Substitutions in an antibody Fv against an NfeD-like protein

The starting design is an antibody Fv modelled against an NfeD-like C-terminal domain-containing protein from Pseudonocardiaceae, possibly just one domain of it.

Target: MRAVDRSGAPDDPADPPVREPGRPRRTGAAEQATVHTMHADGSVTLLSDGGVLFDAGAAAVAEGGWRALRPGQRVTVLRRGRVVVAVVHPV

Starting design: VH: QVQLVQSGGGLVQPGGSLRVSCAASGFTFSDYNMDWVRQAPGKGFEWVGRSKNKADNYTTEYAASVRGRFTISRHTSEDLLYLELNTVKTEDTAVYFCARQIPLDEDLDYPQNLFDIWGQGTMVTVSS VL: DIQMTQSPSSVSASVGDRVIITCRASQGVFITLAWYQQKPGRAPRLLIYDASTLQSGVPSRFSGRGSGTEFTLTINSLQPEDFATYYCQQGLINPPTFGGGTKVEIK

In silico complex, binder last:
Amino acid sequence: MRAVDRSGAPDDPADPPVREPGRPRRTGAAEQATVHTMHADGSVTLLSDGGVLFDAGAAAVAEGGWRALRPGQRVTVLRRGRVVVAVVHPV
Amino acid sequence: QVQLVQSGGGLVQPGGSLRVSCAASGFTFSDYNMDWVRQAPGKGFEWVGRSKNKADNYTTEYAASVRGRFTISRHTSEDLLYLELNTVKTEDTAVYFCARQIPLDEDLDYPQNLFDIWGQGTMVTVSS
Amino acid sequence: DIQMTQSPSSVSASVGDRVIITCRASQGVFITLAWYQQKPGRAPRLLIYDASTLQSGVPSRFSGRGSGTEFTLTINSLQPEDFATYYCQQGLINPPTFGGGTKVEIK
Repeated sequence: MRAVDRSGAPDDPADPPVREPGRPRRTGAAEQATVHTMHADGSVTLLSDGGVLFDAGAAAVAEGGWRALRPGQRVTVLRRGRVVVAVVHPV
Repeated sequence: QVQLVQSGGGLVQPGGSLRVSCAASGFTFSDYNMDWVRQAPGKGFEWVGRSKNKADNYTTEYAASVRGRFTISRHTSEDLLYLELNTVKTEDTAVYFCARQIPLDEDLDYPQNLFDIWGQGTMVTVSS
Repeated sequence: DIQMTQSPSSVSASVGDRVIITCRASQGVFITLAWYQQKPGRAPRLLIYDASTLQSGVPSRFSGRGSGTEFTLTINSLQPEDFATYYCQQGLINPPTFGGGTKVEIK
């Protein structure tokens, strides 16, 4: 029996960030959401499939080239880090 | 230096089979998504399919026009990418290119299926 | 599938001219767009990725602009070696799709 010892890791400030190499990424698995509220400045409030409201700025909305965007419409959300950079058509 | 060198190809009759090979060198093959793209004579490009990288378990995706007839695979210890064309049709006549995707950007939650290195191309002719 | 429409289909120009090639996507693809150069009988060469980022080794006379649905490739001072066909390609939505190409002929 070989046990991996994970005894209460101390607060060691020298420990490097843990990476998980080889773990599959969700490339192409784009976040889907629903338009909740459209705002006069061109921004929108979106509803995640988990029920969380979040905002997308007018510039991000413009990236989708929408002819008519309305509440209830499904969209794809593209992010860099935490920032919504584009709201595009659903997959 | 980074390169993709292709081999195989040639003349095949409708309903037949053929394999095209793509040899990678100068980069860590397992780190990259690898695609097949074809160009019919005098025409533009059509994406054929993809073998994802090791982190995505080398899973494959196919264009609807070839799904069920073509198979993409890797020989990982030899840094080879394969395209097996089965049950070929005359509309499969094209130059077939292997292509390496640009490196992933860790900050993005969406794909960038764009290609930075291309093989020299392999002609496949389907004719009775 | 996302349709990519290029214009013009061909252009004749002189050395030193500025050439502008346009690519339109049927749906927004953000900046996930590449430009390729292809010479007869040869493989494509990546010029621009992410709409505006110049690939290493590509001359600075090439530039790309755009986001969403409208993109341009500009050759600021056409050289004899730029005779080729140019293609745009979106890589955001499977399947990746290509424009129909723009043939640039040197007078």

Binder residues are marked VH or VL and numbered sequentially along each chain; unmarked residues belong to the target. CDR-H3 lies along the strand bearing Leu78, Arg79 and Arg80, while VL Phe30 rests against Glu63, Leu78, Val85 and Ala86. All structures and binding outcomes here come from computation, not measurement.

1. VH Asp109, in CDR-H3, hydrogen-bonds to the Arg79 backbone but sits near the like-charged Glu31, and VH Tyr110 packs against Leu78. Is the effect of VH D109N/Y110F on predicted affinity positive, negative or null? Strongly positive, and this becomes the running best. In a shifted pose, VH Asn109 keeps the Arg79 bonds and adds others to Glu31 and the Val77 backbone, while VH Phe110 stays on Leu78. Trading repulsion for a hydrogen bond probably helps, though the two substitutions are not tested separately.

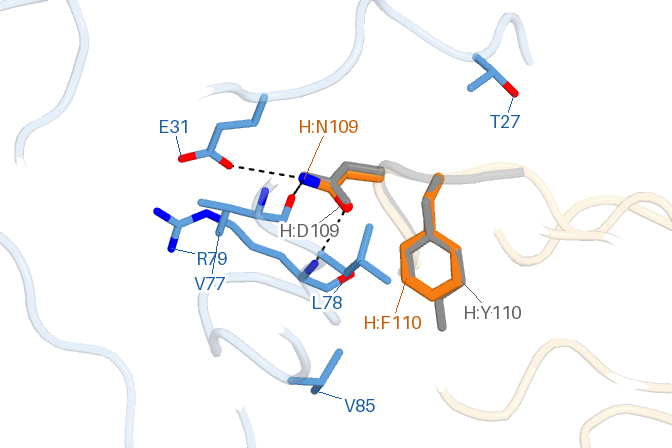
VH D109N/Y110F near Glu31, Val77, Leu78 and Arg79, with old side chains gray (overlaid on the new pose), new ones orange and the target blue. The close-ups each come from a single predicted structure, whose polar contacts are dashed; the discussion ignores those that don't recur across predictions.

2. VH Asp56, in CDR-H2, forms a salt bridge with Arg26, and VH Asp105 grazes Arg19. Is it true that VH D56K/D105S and the running best are predicted to bind about equally? No, the variant binds worse in the model. The pose shifts, VH Lys56 only brushes Thr27, and VH Ser105 finds no lasting partner. A positive charge probably suits this arginine-rich loop poorly.

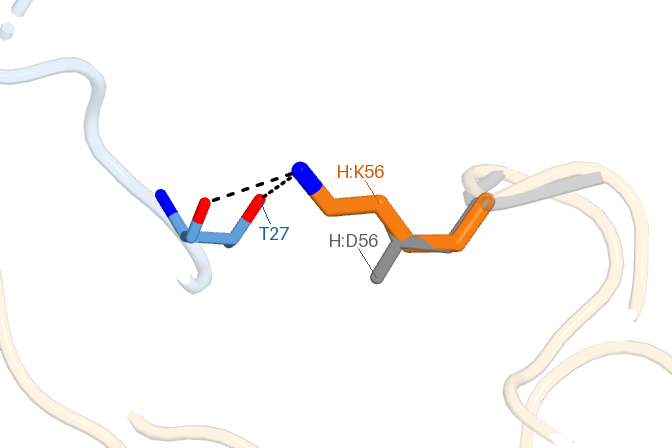
VH D56K beside Thr27.

3. VH Asn33 has no steady contact, VH Asp56 pairs with Arg26, and VL Ile93, in CDR-L3, touches Val91. Does VH N33S/D56N with VL I93Y improve the modelled fit? Yes, predicted binding improves, and all three join the running best. VH Asn56 gives up the salt bridge but hydrogen-bonds to Thr27 and the backbone of Arg25 and Thr27. VL Tyr93 packs on His89 and Val91 and bonds to the His89 backbone, while VH Ser33 stays unengaged. Either set of new contacts could explain the gain.

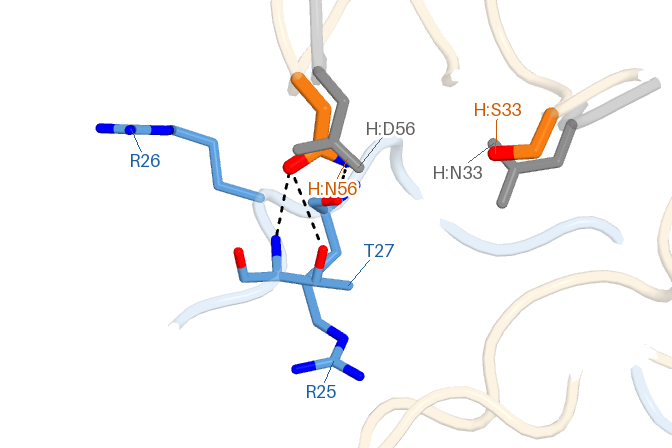
VH D56N and N33S, with Arg25, Arg26 and Thr27.

4. VH Leu104 lies against Arg25 and Thr27, whereas VH Tyr58 and VL Ile31 have no steady contacts. Which way does VH Y58F/L104P with VL I31V move predicted affinity? Neither way appreciably, so the running best stays. VH Pro104 only skims Arg19 and Arg25, and the other two remain unengaged. New contacts from VH Asp31 to Pro21 and Gly22 may offset losses around Arg25.

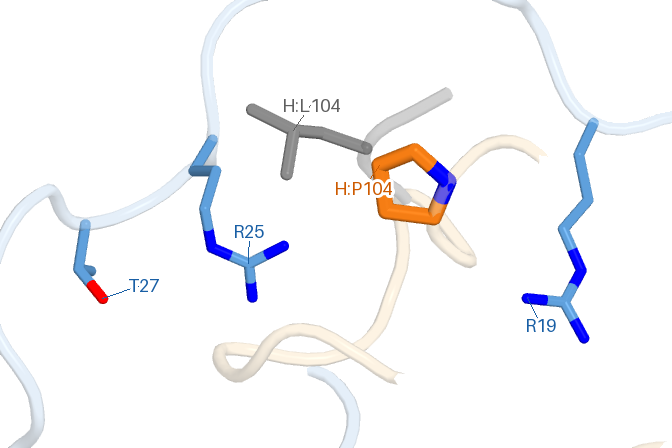
VH L104P near Arg19, Arg25 and Thr27.

5. VH Asp31, in CDR-H1, touches Pro24, and VH Asn109 bonds to Glu31, Val77 and Arg79. Is VH D31Y/N109L expected to bind about as well as the running best? No, it is predicted to bind far worse. The pose shifts and VH Tyr31 reaches Pro16, Glu20 and Arg23, but VH Leu109 holds only Arg79. Leucine's side chain cannot hydrogen-bond, a likely part of the loss.

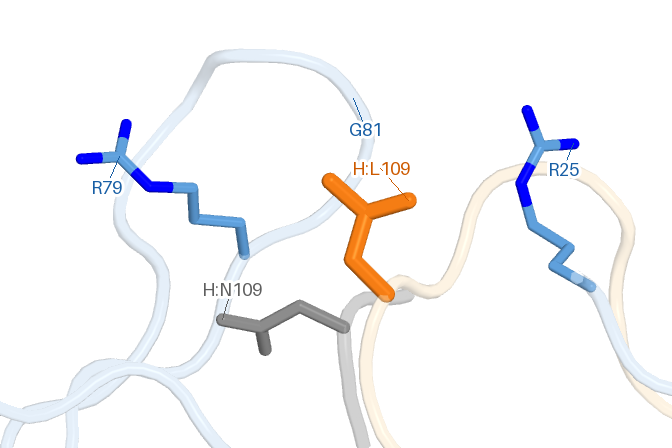
VH N109L with Arg25, Arg79 and Gly81.

6. VH Ala55 touches Pro24 and Arg25, VH Pro103 lies along Arg19 to Pro21, and VH Asn109 links Glu31 to the strand. Does VH A55R/P103L/N109R improve complementarity? No, predicted binding worsens greatly. In a shifted pose, VH Arg55 sits near Arg19 and VH Arg109 near Arg25, while VH Leu103 hardly meets the target. Charge repulsion plausibly compounds the lost contacts.

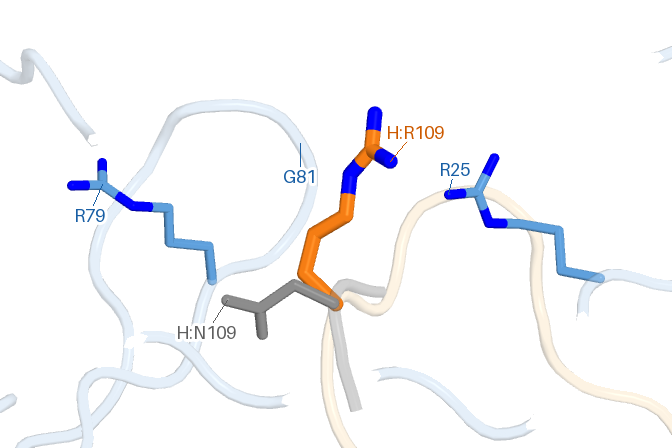
VH N109R with Arg25, Arg79 and Gly81.

7. VL Tyr49, in the framework, packs against Arg19, VL Thr53 grazes Pro16, and VL Leu92 covers Leu78, Val88 and Val91. Is the predicted effect of VL Y49W/T53E/L92R positive, negative or null? Strongly negative. The pose shifts, VL Trp49 and VL Glu53 lack steady contacts, and VL Arg92 merely brushes Thr76, Leu78 and Val88. A charged side chain is probably a poor match for that hydrophobic patch.

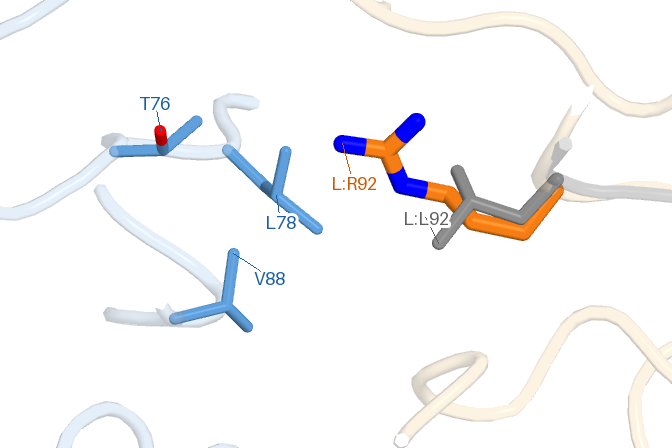
VL L92R near Thr76, Leu78 and Val88.

8. VH Leu104 touches Arg25 and Thr27, VH Asn109 bonds to Glu31 and the strand, and VL Tyr93 bonds to the His89 backbone. Does VH L104V/N109Y with VL Y93F roughly match the running best? No, its predicted binding is far worse. VH Val104 keeps only Arg25, and VL Phe93 packs on Val88, His89 and Val91 without the bond. VH Tyr109 reaches Gly81 but loses Glu31 and Val77, perhaps because its ring cannot fit where the amide did.

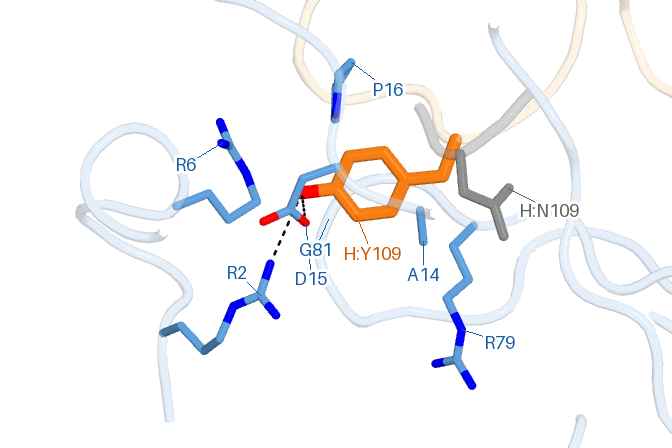
VH N109Y with Arg79, Gly81 and N-terminal target residues including Arg6 and Pro16.

9. VH Glu106 bonds to the Arg23 backbone, VL Phe30 spans Glu63, Leu78, Val85 and Ala86, and VL Tyr49 meets Arg19. Does VH E106L with VL F30I/Y49R give a better fit? No, predicted binding falls sharply, and the Fv adopts a different pose. VL Ile30 retains Glu63 and Ala86 but misses Leu78 and Val85, suggesting that the ring's reach matters. VH Leu106 only grazes Arg23, and VL Arg49 has no steady partner.

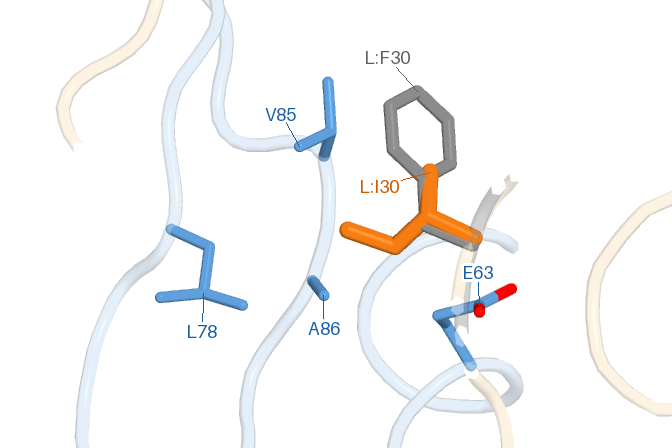
VL F30I with Glu63, Leu78, Val85 and Ala86.

10. VH Glu106 bonds to the Arg23 backbone, VH Asn109 to Glu31 and the strand, and VL Asp50 forms a salt bridge with Arg19. What does VH E106W/N109W with VL D50Q do to predicted affinity? It lowers it greatly. The pose shifts, VH Trp106 bonds to Arg25 through its backbone, and VL Gln50 disengages. VH Trp109 reaches Gly81 but loses Glu31 and Val77, again suggesting that bulk cannot replace the amide.

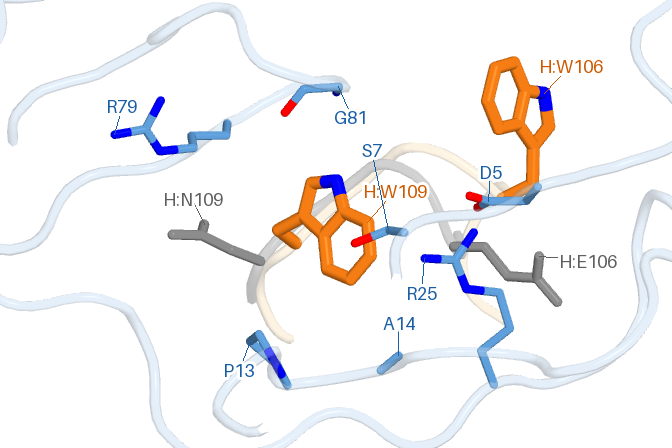
VH N109W and E106W with target residues including Arg25, Arg79 and Gly81.

11. VH Leu108 contacts Arg25 and Arg80, VH Asn109 bonds to Glu31, and VL Tyr93 covers His89 and Val91. Is VH L108W/N109D with VL Y93I on a par with the running best? No, it is predicted to bind far worse. VH Trp108 keeps the leucine's contacts, but VH Asp109 again faces Glu31 with a like charge, and VL Ile93 touches only Val91. These two reversions are the likelier causes.

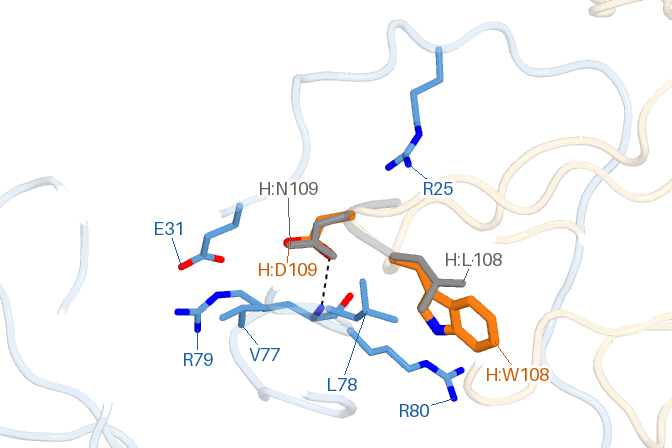
VH N109D and L108W with Arg25, Glu31 and Val77 to Arg80.

12. VH Asn53 skims Pro24 and Arg25, and VL Asp50 pairs with Arg19. Does VH N53D with VL D50T improve complementarity? No, predicted binding is essentially unchanged, and the running best stays. The pose shifts and neither new residue holds a steady contact. The Arg19 salt bridge appears dispensable, perhaps because water competes for such charges.

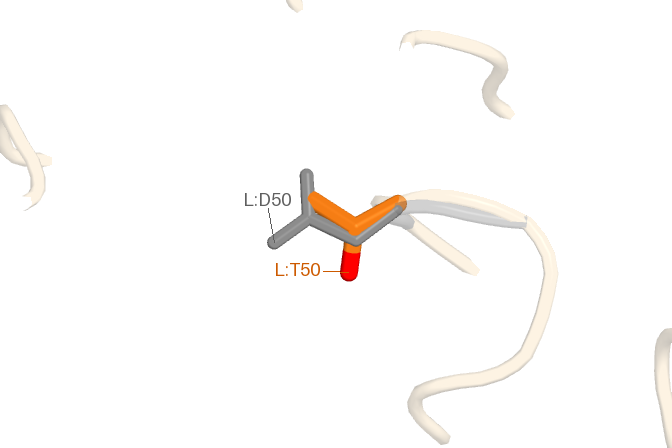
VL D50T, with no target residue near enough to draw.

13. VH Asp107 touches Arg80 and bonds to the Gly81 backbone, VL Phe30 spans its patch from Glu63 to Leu78, and VL Tyr49 meets Arg19. Is the computed effect of VH D107T with VL F30Q/Y49F on affinity positive, negative or null? Strongly negative. In a shifted pose, VH Thr107 keeps only Gly81 and VL Phe49 meets Arg6. VL Gln30 hydrogen-bonds to Glu63 and the Val85 backbone but loses Leu78 and Ala86, so polar bonds seem a poor substitute for aromatic packing here.

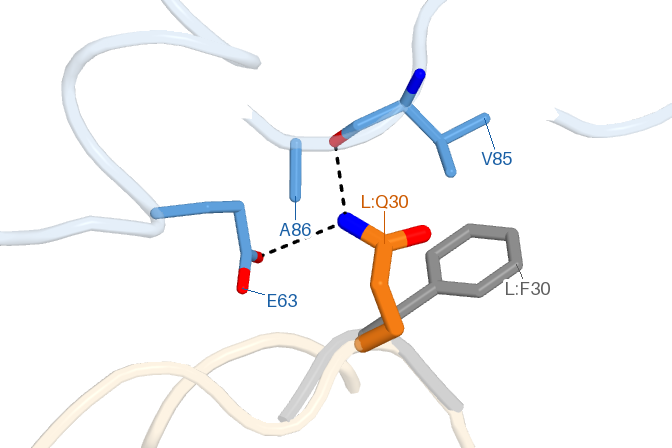
VL F30Q with Glu63, Val85 and Ala86.

14. VH Leu104 lies on Arg25 and Thr27, VH Leu108 contacts Arg25 and Arg80, and VH Asn109 bonds to Glu31. Does VH L104D/L108W/N109D bind about as well as the running best? No, the prediction is worse. The pose shifts, VH Asp104 forms a salt bridge with Arg25, and VH Trp108 packs on Arg80 and Val85. These gains apparently fail to offset the renewed repulsion between VH Asp109 and Glu31 and the lost CDR-H2 contacts.

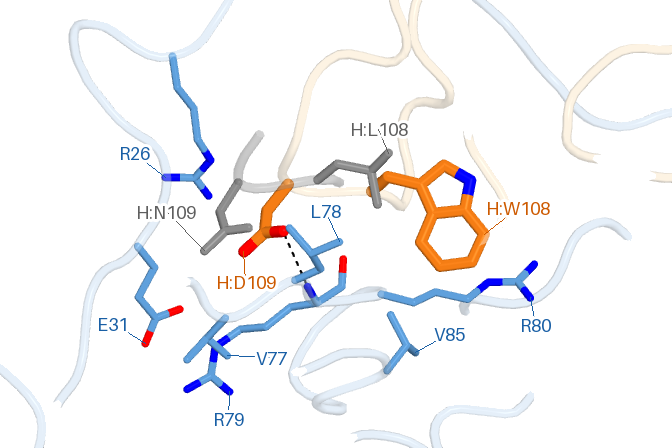
VH N109D and L108W with Arg26, Glu31, Val77 to Arg80 and Val85.

15. VH Phe110 touches Leu78, VL Tyr49 touches Arg19, and VL Tyr93 bonds to the His89 backbone. Does VH F110Y with VL Y49I/Y93F improve the interface? No, predicted binding stays about level, and the variant is not kept. The pose shifts, VH Tyr110 still meets Leu78, VL Ile49 disengages, and VL Phe93 packs on Val88, His89 and Val91. Either ring seems acceptable at VH 110 and VL 93, hinting that the first step's gain came mainly from VH Asn109.

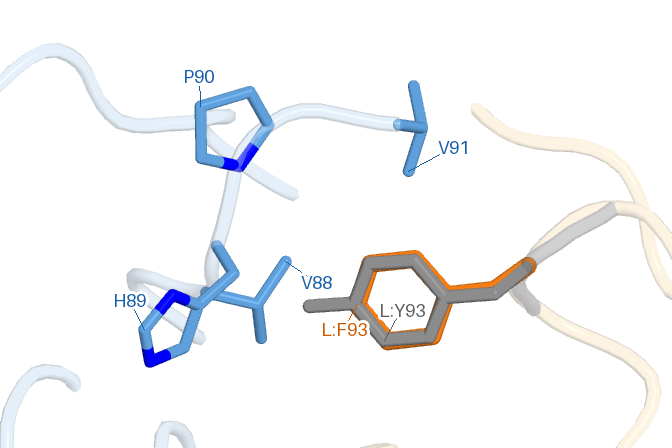
VL Y93F with Val88, His89, Pro90 and Val91.

16. VH Leu104 rests on Arg25 and Thr27, VH Asn109 bonds to Glu31 and the strand, and VL Gly28 shares a backbone bond with Gly64. Which way does VH L104F/N109R with VL G28A move predicted affinity? Down. In a shifted pose, VH Phe104 makes only glancing contacts and VL Ala28 touches Gly64 without the bond. VH Arg109 holds only Arg79 and forms no salt bridge with Glu31, so opposite charge alone seems insufficient.

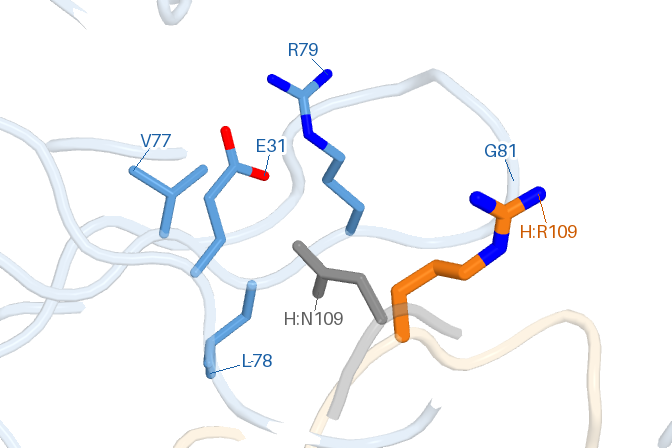
VH N109R with Glu31, Val77 to Arg79 and Gly81.

17. VH Ala55 touches Pro24 and Arg25, VH Asp107 contacts Arg80 and Gly81, and VH Asn109 bonds to Glu31, Val77 and Arg79. Is VH A55G/D107V/N109S about equal to the running best? No, it is predicted to bind worse. The pose shifts, VH Gly55 just grazes Arg25, and VH Val107 keeps both contacts. VH Ser109 still bonds to the Arg79 backbone but is probably too short to reach Glu31 and Val77 too.

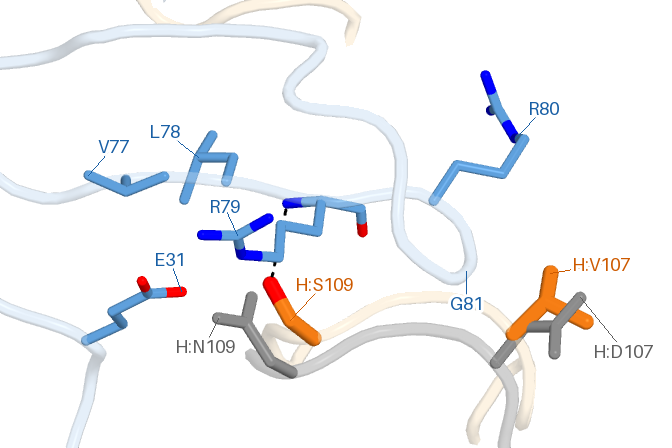
VH N109S and D107V with Glu31 and Val77 to Gly81.

The best design overall comes from step 3 and carries VH N33S/D56N/D109N/Y110F and VL I93Y. It has a confidently modelled interface and is predicted to bind far better than the start.

Final design: VH: QVQLVQSGGGLVQPGGSLRVSCAASGFTFSDYSMDWVRQAPGKGFEWVGRSKNKANNYTTEYAASVRGRFTISRHTSEDLLYLELNTVKTEDTAVYFCARQIPLDEDLNFPQNLFDIWGQGTMVTVSS VL: DIQMTQSPSSVSASVGDRVIITCRASQGVFITLAWYQQKPGRAPRLLIYDASTLQSGVPSRFSGRGSGTEFTLTINSLQPEDFATYYCQQGLYNPPTFGGGTKVEIK

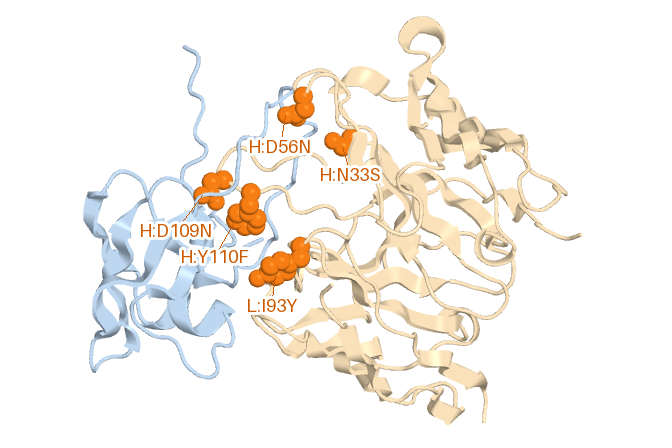
The final complex, target pale blue and binder pale orange, with side chains that differ from the start as orange spheres.

What does this target want from a binder? The predictions most clearly favor asparagine at VH 109, a small neutral amide that bonds to both Glu31 and the Val77 to Arg79 backbone. Every variant replacing it fares worse, although each also carries other substitutions. They also favor hydrophobic cover for Leu78 and its neighbours: phenylalanine at VL 30, leucine at VL 92, and either phenylalanine or tyrosine at VH 110. An aromatic ring at VL 93 suits His89 and Val91.

Along the loop from Arg19 to Thr27, asparagine at VH 56 fits well, though several individual contacts there, including the VL Asp50 salt bridge, can go with little predicted cost. The predictions argue against added positive charge near that loop, negative charge beside Glu31, bulky side chains at VH 109, and polar or charged replacements over the hydrophobic patch.